Biochemist: The target is a domain of the bovine cation-independent mannose-6-phosphate receptor: LLCGVSDGKQRFDLSALARHSELEQNWEAVDGSQREAEKKHFFINICHRVLQTGQARGCPEDAAVCAVDKNGSKNLGRFISSPTREKGNIQLSYSDGDECGGGQKIITNITLMCKPGDLESAPVLTTSRADGCFYEFEWRTAAACVL

The starting binder is an antibody Fv: VH: QVQLVQSGAEVKKPGASVKVSCKAFGYTFTDYYLHWVRQAPGQGLEWVGWINPNSGRTNYAQKFKGRVTMTRDTSISTAYMELSRLRSDDTAVYYCARDEGYDYGFFDYWGQGTMVTVSS VL: DIQMTQSPSSVSASVGDRVTIACRASQSIRSYLNWYQQRPGKAPQLLIYAASSLQSGVPSRFSGSGSGTDFTLTINSLQPEDFATYYCQQSYRIPYTFGGGTKLEIK

The two are predicted to dock like this:
């Protein structure tokens, strides 16, 4: 598995976004459409499983994205595929998450978009499908810019 | 009023198993993780593991994996901890404790404790 | 596993005294540090969570401070009911671990 993509002329490397040490923090997003007591928190890593610390300490071991609320935690997808180029952006597709009905397993896509000079941004939830089987995040970051 | 009520004291021989119960009152049982913590006589506190009563998922401290099983029955708001292949150093008071929330993981309510004595 | 080191292991003090108990983690646990009081023959009771937040019903003479690896429980103006054993506990990651305890005895 690679944490980048190359098309022969341009090279992209997402490794700066990866969190490997329990002294670091997962990336985090909140579903702002929910009331405070029902809020779902998303813990996200790039090219690596989430760190099982803090509010994410109960996350499933191999989750690359984990949703946590008062009822527990869910695996929203694993890092088992390398990033790809999609319409000028970079996409990570995390798959093989927890079961979500009908024999399906949760998939999460993260679309990373180049934003020069910005390494302090965060992923934003853009899609949460009603059946609970699919999530999308967008992330504008300098890490997604050509090398 | 939140209350956790545990089963009574047990005396066991080495090699046996023990199953301790913890019945919850005064709150929605499935909304909070339930933990087990033990304390050997004159000693400190040791975390055994947790169960999420909503899903039934468990996590055990490595020391107890293979010997401990945590279960629950949501119809009677009761959690169970079973410890097998008992040895004399398993002699301890076993507490169940409610985890207030996923934020900071603190134990706001404890059961009264169940003494388990393992002796030949 | 995160080791929690408590000091002192015991302390003798008089009613009205101020006592400070230290707790050190083997790695940063940020503010995921809780304090419990245990009276003889009783279950532990929560005093402080998230390093410095006072649990409902706990007297204001108890306070907690610290972050990262070094934490302190302070008891101002000791009362007779404060003579007990105190434990710190980290909840930053599993397994949860406790300090070895500090026994507070009347002098």
């Amino acid at each position: 598995l690679l944490c980048g993509v190359s098309d022969g002329k341009q090279r992209f490397d997402l490794s700066a976004l990866a969190r490997h040490s329990e002294l670091e923090q997962n990336w985090e997003a909140v579903d702002g459409s929910q009331r405070e007591a029902e809020k779902k928190h998303f813990f996200i890593n790039i090219c690596h499983r989430v760190l099982q610390t803090g509010q994410a300490r109960g996350c499933p071991e191999d989750a690359a994205v984990c949703a946590v609320d008062k009822n527990g935690s869910k695996n929203l997808g694993r890092f088992i595929s390398s990033p790809t180029r999609e319409k000028g952006n970079i996409q990570l597709s995390y798959s093989d998450g927890d079961e979500c009905g009908g024999g399906q397993k949760i998939i999460t896509n993260i679309t990373l978009m180049c934003k020069p000079g910005d390494l302090e941004s965060a992923p934003v939830l853009t899609t949460s499908r009603a059946d609970g089987c699919f999530y999308e995040f967008e992330w504008r970051t300098a890490a997604a810019c050509v090398l | 009023q939140v209350q956790l009520v545990q089963s009574g004291a047990e005396v066991k021989k080495p090699g046996a198993s023990v199953k301790v119960s913890c019945k919850a009152f005064g709150y929605t049982f499935t909304d909070y993780y339930l933990h087990w913590v033990r304390q050997a006589p004159g000693q400190g506190l040791e975390w055994v593991g947790w169960i999420n009563p909503n899903s039934g998922r468990t996590n055990y401290a490595q020391k107890f994996k293979g010997r401990v099983t945590m279960t629950r029955d949501t119809s009677i708001s009761t959690a169970y901890m079973e410890l097998s292949r008992l040895r004399s150093d398993d002699t301890a008071v076993y507490y169940c404790a409610r985890d207030e929330g996923y934020d900071y993981g603190f134990f706001d309510y404890w059961g009264q404790g169940t003494m388990v004595t393992v002796s030949s | 596993d995160i080791q929690m080191t408590q000091s002192p292991s015991s302390v003798s003090a008089s009613v009205g005294d101020r006592v400070t108990i230290a707790c050190r983690a083997s790695q940063s646990i940020r503010s995921y540090l809780n304090w419990y009081q245990q009276r003889p023959g009783k279950a532990p009771q929560l005093l402080i969570y998230a390093a410095s937040s006072l649990q409902s019903g706990v007297p204001s003479r108890f306070s907690g401070s610290g972050s990262g690896t070094d934490f302190t429980l302070t008891i101002n103006s000791l009362q007779p009911e404060d003579f007990a054993t105190y434990y710190c506990q980290q909840s930053y990651r599993i397994p949860y671990t406790f300090g070895g305890g500090t026994k507070l005895e009347i002098k």

How does it sit?

Structural biologist: Every structure and binding outcome here is computed, with nothing measured. Numbering is sequential along each chain rather than by antibody convention. Target Arg57 hydrogen-bonds to light Tyr96 and the backbones of light Ser91 and heavy Asp103. Light Tyr32 and Tyr92 lie against target Gly54, while heavy Tyr33, Trp50 and Tyr102 meet target Gly72, Gly58 and Val68 respectively.

Biochemist: Heavy Arg57 forms a salt bridge with target Asp98, heavy Asp103 hydrogen-bonds to target Gln55, and light Arg30 to target Gln25. Would you expect heavy R57G/D103S with light R30Y to destabilise the complex?

Structural biologist: Yes, it is predicted to be greatly destabilised. The mutant cannot be placed reliably, so blaming those polar contacts is only an inference.

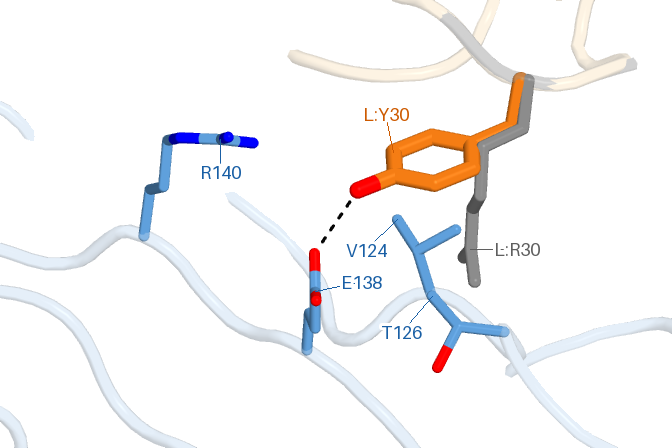
Light R30Y near target Val124, Thr126, Glu138 and Arg140, with the old binder overlaid on the new pose (old side chain gray, new orange, target blue). The close-ups each come from a single predicted structure, whose polar contacts are dashed; a bond that most other predictions lack is treated as absent in the text.

Biochemist: Would heavy R57G/D103S with light R30S, replacing those same side chains, bind less well than the starting template?

Structural biologist: Yes, far less well in the prediction, again without a dependable pose. Serine and tyrosine at light 30 fare alike, suggesting that the trouble lies in what is removed.

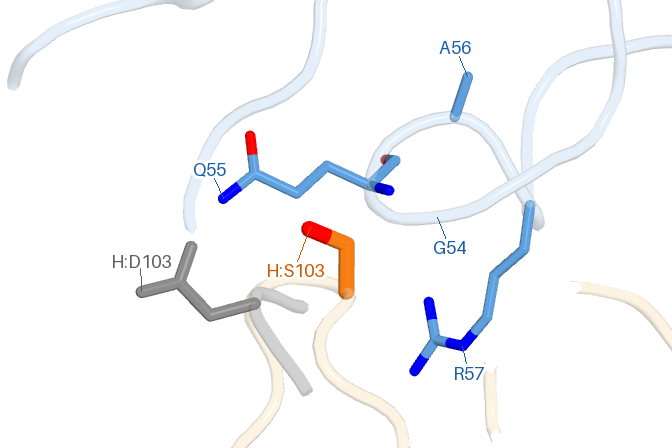
Heavy D103S with target Gly54, Gln55, Ala56 and Arg57.

Biochemist: I only have budget for mutants that improve binding. Does heavy D99E/D103S qualify? Unlike heavy Asp103, heavy Asp99 has no consistent partner.

Structural biologist: It doesn't; predicted binding is flat. The longer heavy Glu99 reaches target Arg57 for a salt bridge, but heavy Ser103 only grazes target Gln55 and Arg57. Gain and loss may cancel.

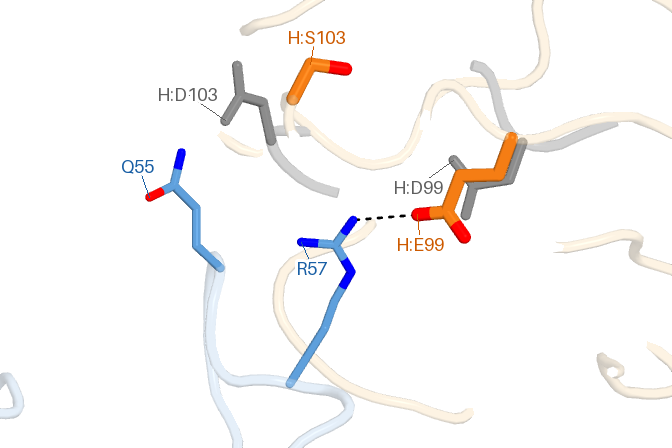
Heavy D99E/D103S with target Gln55 and Arg57.

Biochemist: Light Gln27 brushes target Glu22, and light Ser91's backbone bonds to target Arg57. Would light Q27R/S91D with heavy R57G destabilise the complex?

Structural biologist: Yes, severe destabilisation is predicted, with no trustworthy pose to inspect. Removing target Asp98's partner is again a suspect, though the light mutations could contribute.

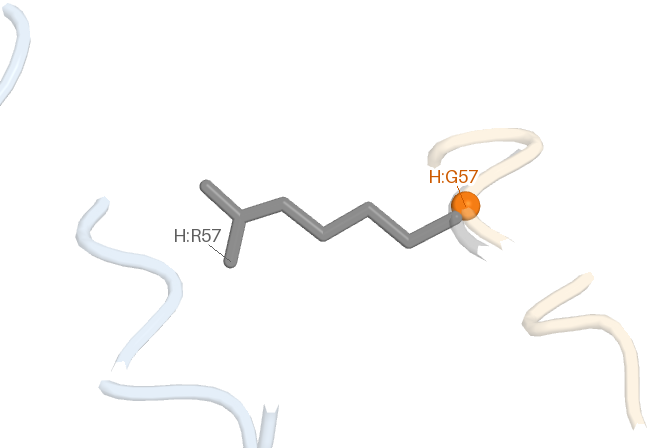
Heavy R57G, with the old binder overlaid on the new pose and no target residue close enough to draw.

Biochemist: Light Tyr92 rests on target Thr53 and Gly54 and hydrogen-bonds to target Glu22's backbone. Would light Y92W bind less well?

Structural biologist: No, it is predicted to bind better, and becomes the template. Tryptophan keeps the packing and a backbone bond to target Gly54, but loses the Glu22 bond. Its broader ring may cover this loop better, since glycine leaves the backbone accessible.

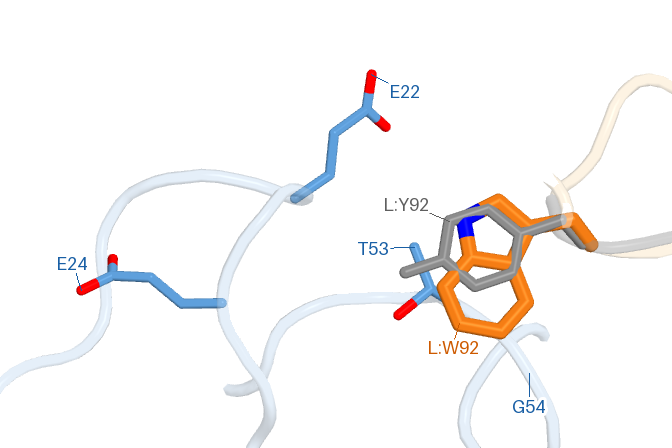
Light Y92W with target Glu22, Glu24, Thr53 and Gly54.

Biochemist: Heavy Asp99 now just reaches target Arg57. Does heavy D99E alone earn a place in my budget?

Structural biologist: It doesn't; computed binding is level. The salt bridge to target Arg57 forms, but light Ser91 loses its bond to that arginine, perhaps an even trade.

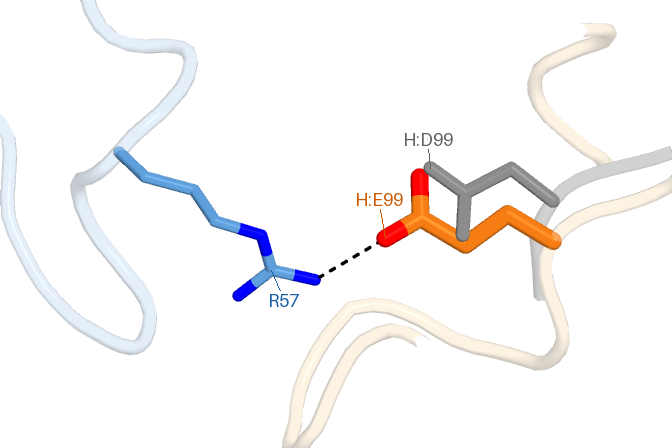
Heavy D99E with target Arg57.

Biochemist: Heavy Asn59 has no regular contact, and light Arg93 pairs with target Glu22. Would heavy N59R with light R93K destabilise the complex?

Structural biologist: No, it is predicted to be stabilised, so both join the template. Light Lys93 keeps the salt bridge, while heavy Arg59 skims target Cys59, Glu61 and their neighbours. Positive charge near that glutamate may help, but neither mutation is isolated.

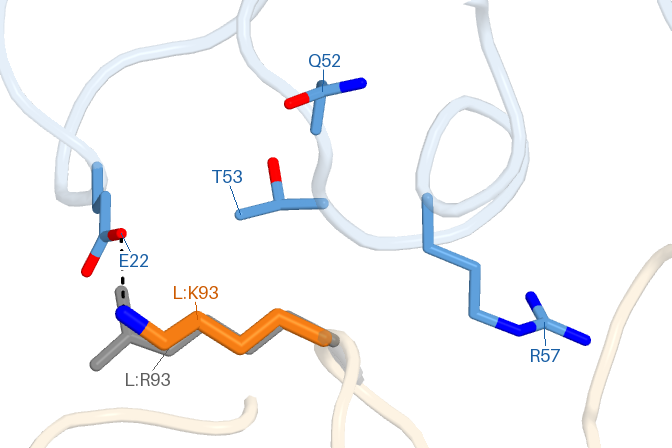
Light R93K with target Glu22, Gln52, Thr53 and Arg57.

Biochemist: Heavy Asp103 still bonds to target Gln55 and Arg57. Would heavy D103S alone bind less well?

Structural biologist: No, about as well by prediction, so the template stands. Serine keeps the backbone bond to target Arg57. Its bond to target Gln55 goes, but heavy Tyr102's backbone takes that partner, possibly compensating.

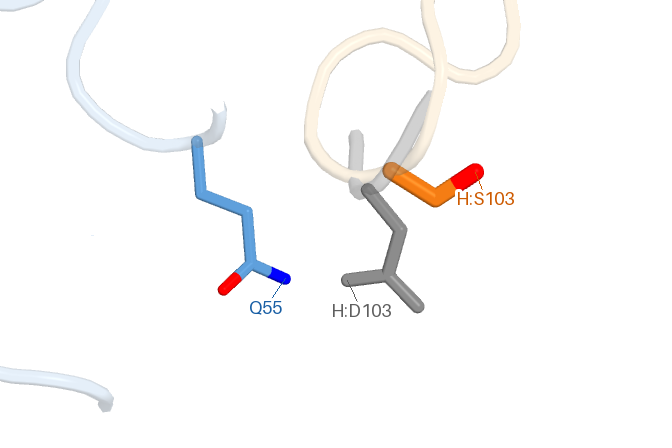
Heavy D103S with target Gln55.

Biochemist: Heavy Leu34 has no lasting contact, heavy Gly101 grazes target Arg57, and light Lys93 pairs with target Glu22. Does heavy L34M/G101W with light K93R qualify for my budget?

Structural biologist: It doesn't; predicted binding goes down. Light Arg93 keeps the salt bridge, and heavy Trp101 settles against target Arg57 and Gly58. However, heavy Tyr33, Trp50 and Asn52 lose hold of target Gly72, Gly58 and Asn71, which may outweigh the new packing.

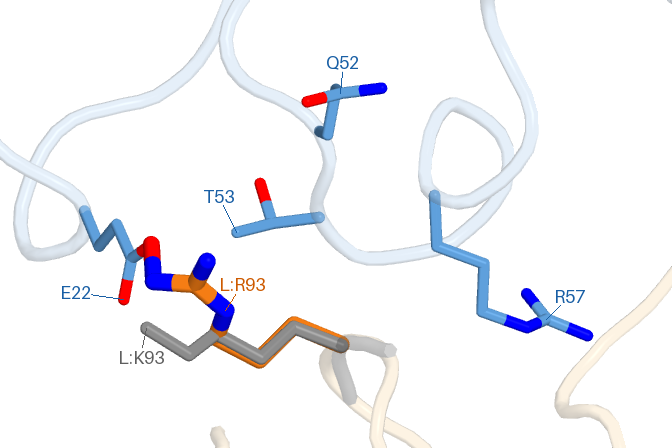
Light K93R with target Glu22, Gln52, Thr53 and Arg57.

Biochemist: Light Ser28 hardly meets target Leu23, much as heavy Gly101 hardly meets target Arg57. Would heavy G101W with light S28Y destabilise the complex?

Structural biologist: No, slight stabilisation is predicted, and both carry forward. Heavy Trp101 here covers target Val68 and Gly72, and its backbone bonds to target Arg57. Light Tyr28 stays marginal, and heavy Asp103 releases target Gln55. Burying nonpolar surface plausibly helps, though the credit belongs to the pair.

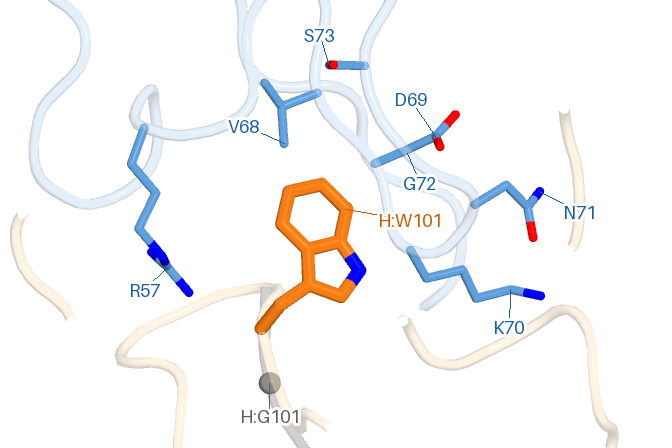
Heavy G101W with target Arg57 and Val68 through Ser73.

Biochemist: That leaves heavy Asp103 with its backbone bond to target Arg57. Would heavy D103S bind less well than this template?

Structural biologist: No, it is expected to bind about as well, and isn't adopted. The bond survives, presumably because it needs no particular side chain. Heavy Trp101 shifts onto target Arg57 and Gly58, so that placement need not be harmful in itself.

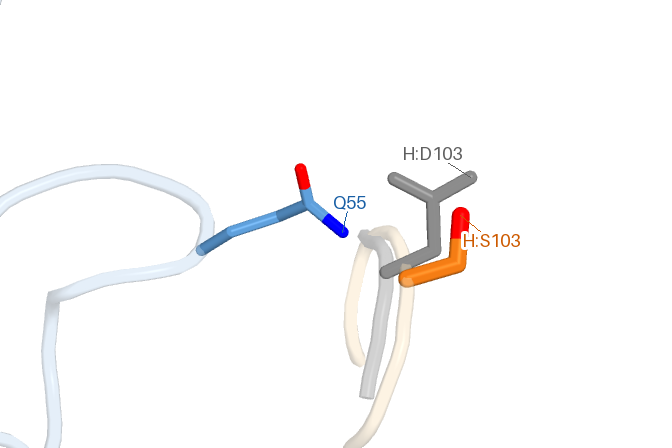
Heavy D103S beside target Gln55.

Biochemist: Light Trp92 covers target Thr53 and Gly54, and light Lys93 pairs with target Glu22. Is the reversion, light W92Y/K93R, worth funding?

Structural biologist: It isn't; modelled binding falls. Light Tyr92 regains its bond to target Glu22's backbone, while light Arg93 leaves the salt bridge for target Thr53. The smaller ring probably costs something, consistent with Y92W alone. Arginine makes that bridge in other designs, so its role is less clear.

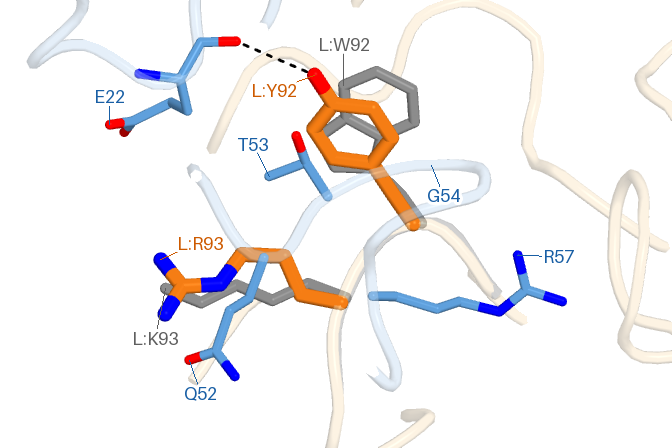
Light W92Y/K93R with target Glu22, Thr53 and Gly54.

Biochemist: Heavy Tyr109 has no persistent target contact, while heavy Asp103's backbone holds target Arg57. Would heavy D103S/Y109S destabilise the complex?

Structural biologist: Yes, slightly, according to the prediction. The backbone bond remains, and the contacts don't explain the drop. Since D103S alone is neutral, heavy Tyr109 may help support its own loop.

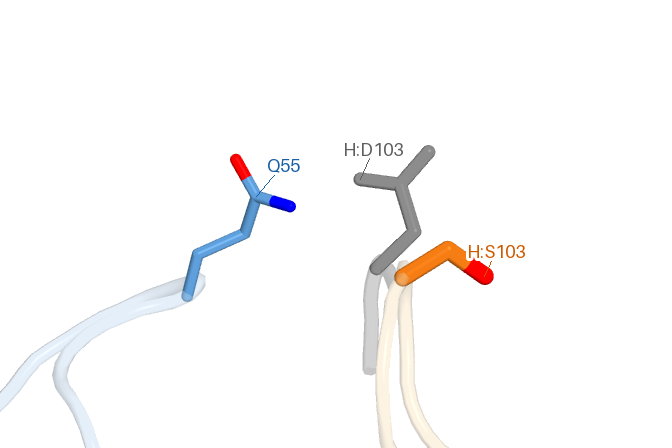
Heavy D103S and target Gln55.

Biochemist: Light Arg30 now only brushes target Gln25, and heavy Asp103 still meets target Arg57. Would heavy D103S with light R30S bind less well?

Structural biologist: No, predicted binding is about the same, and the template stays. Heavy Ser103 keeps the backbone bond, and light Ser30 finds no steady partner. This points towards heavy R57G as the cause of the earlier large losses, although the template has since changed.

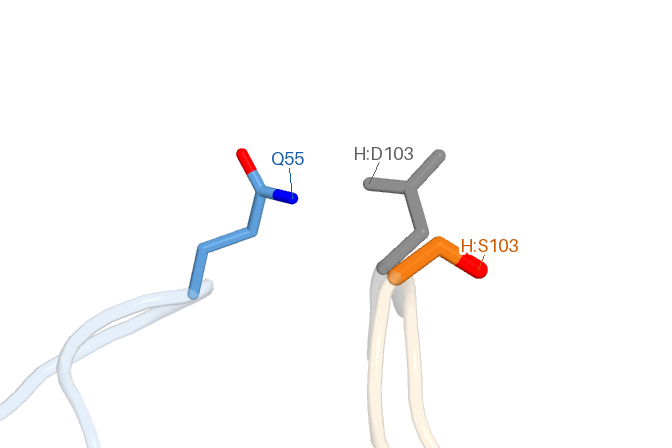
Heavy D103S shown with target Gln55.

Biochemist: Which design comes out best overall?

Structural biologist: The one carrying heavy N59R/G101W and light S28Y/Y92W/R93K: VH: QVQLVQSGAEVKKPGASVKVSCKAFGYTFTDYYLHWVRQAPGQGLEWVGWINPNSGRTRYAQKFKGRVTMTRDTSISTAYMELSRLRSDDTAVYYCARDEWYDYGFFDYWGQGTMVTVSS VL: DIQMTQSPSSVSASVGDRVTIACRASQYIRSYLNWYQQRPGKAPQLLIYAASSLQSGVPSRFSGSGSGTDFTLTINSLQPEDFATYYCQQSWKIPYTFGGGTKLEIK

It is predicted to bind far better than the start, with moderate confidence in the interface. There, heavy Arg59 hydrogen-bonds to target Cys59's backbone, and heavy Asp31 forms a salt bridge with target Lys70.

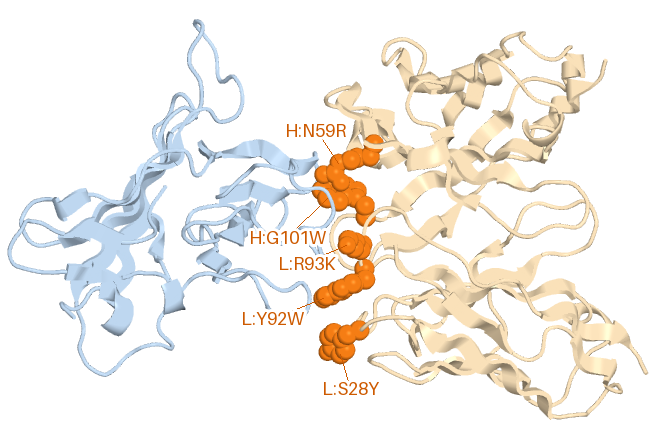
The whole final complex, with the target pale blue, the binder pale orange and side chains that differ from the start as orange spheres.

Biochemist: So what does this target want from a binder?

Structural biologist: The predictions favor hydrogen bonds around target Arg57, from light Tyr96 and the backbones of light 91 and heavy 101 and 103. They also favor aromatic rings over the target's glycines: heavy Tyr33, heavy Trp50 and, best supported, tryptophan at light 92. Heavy Tyr102 covers target Val68 through Lys70. Positive side chains suit heavy 57, facing target Asp98, and light 93, facing target Glu22.

Heavy Arg59 with light Lys93, and heavy Trp101 with light Tyr28, are favored only as pairs. Heavy 103 accepts aspartate or serine, and glutamate at heavy 99 brings no net gain. The predictions argue against glycine at heavy 57, against combinations that dislodge heavy Tyr33, Trp50 and Asn52, and mildly against serine at heavy 109.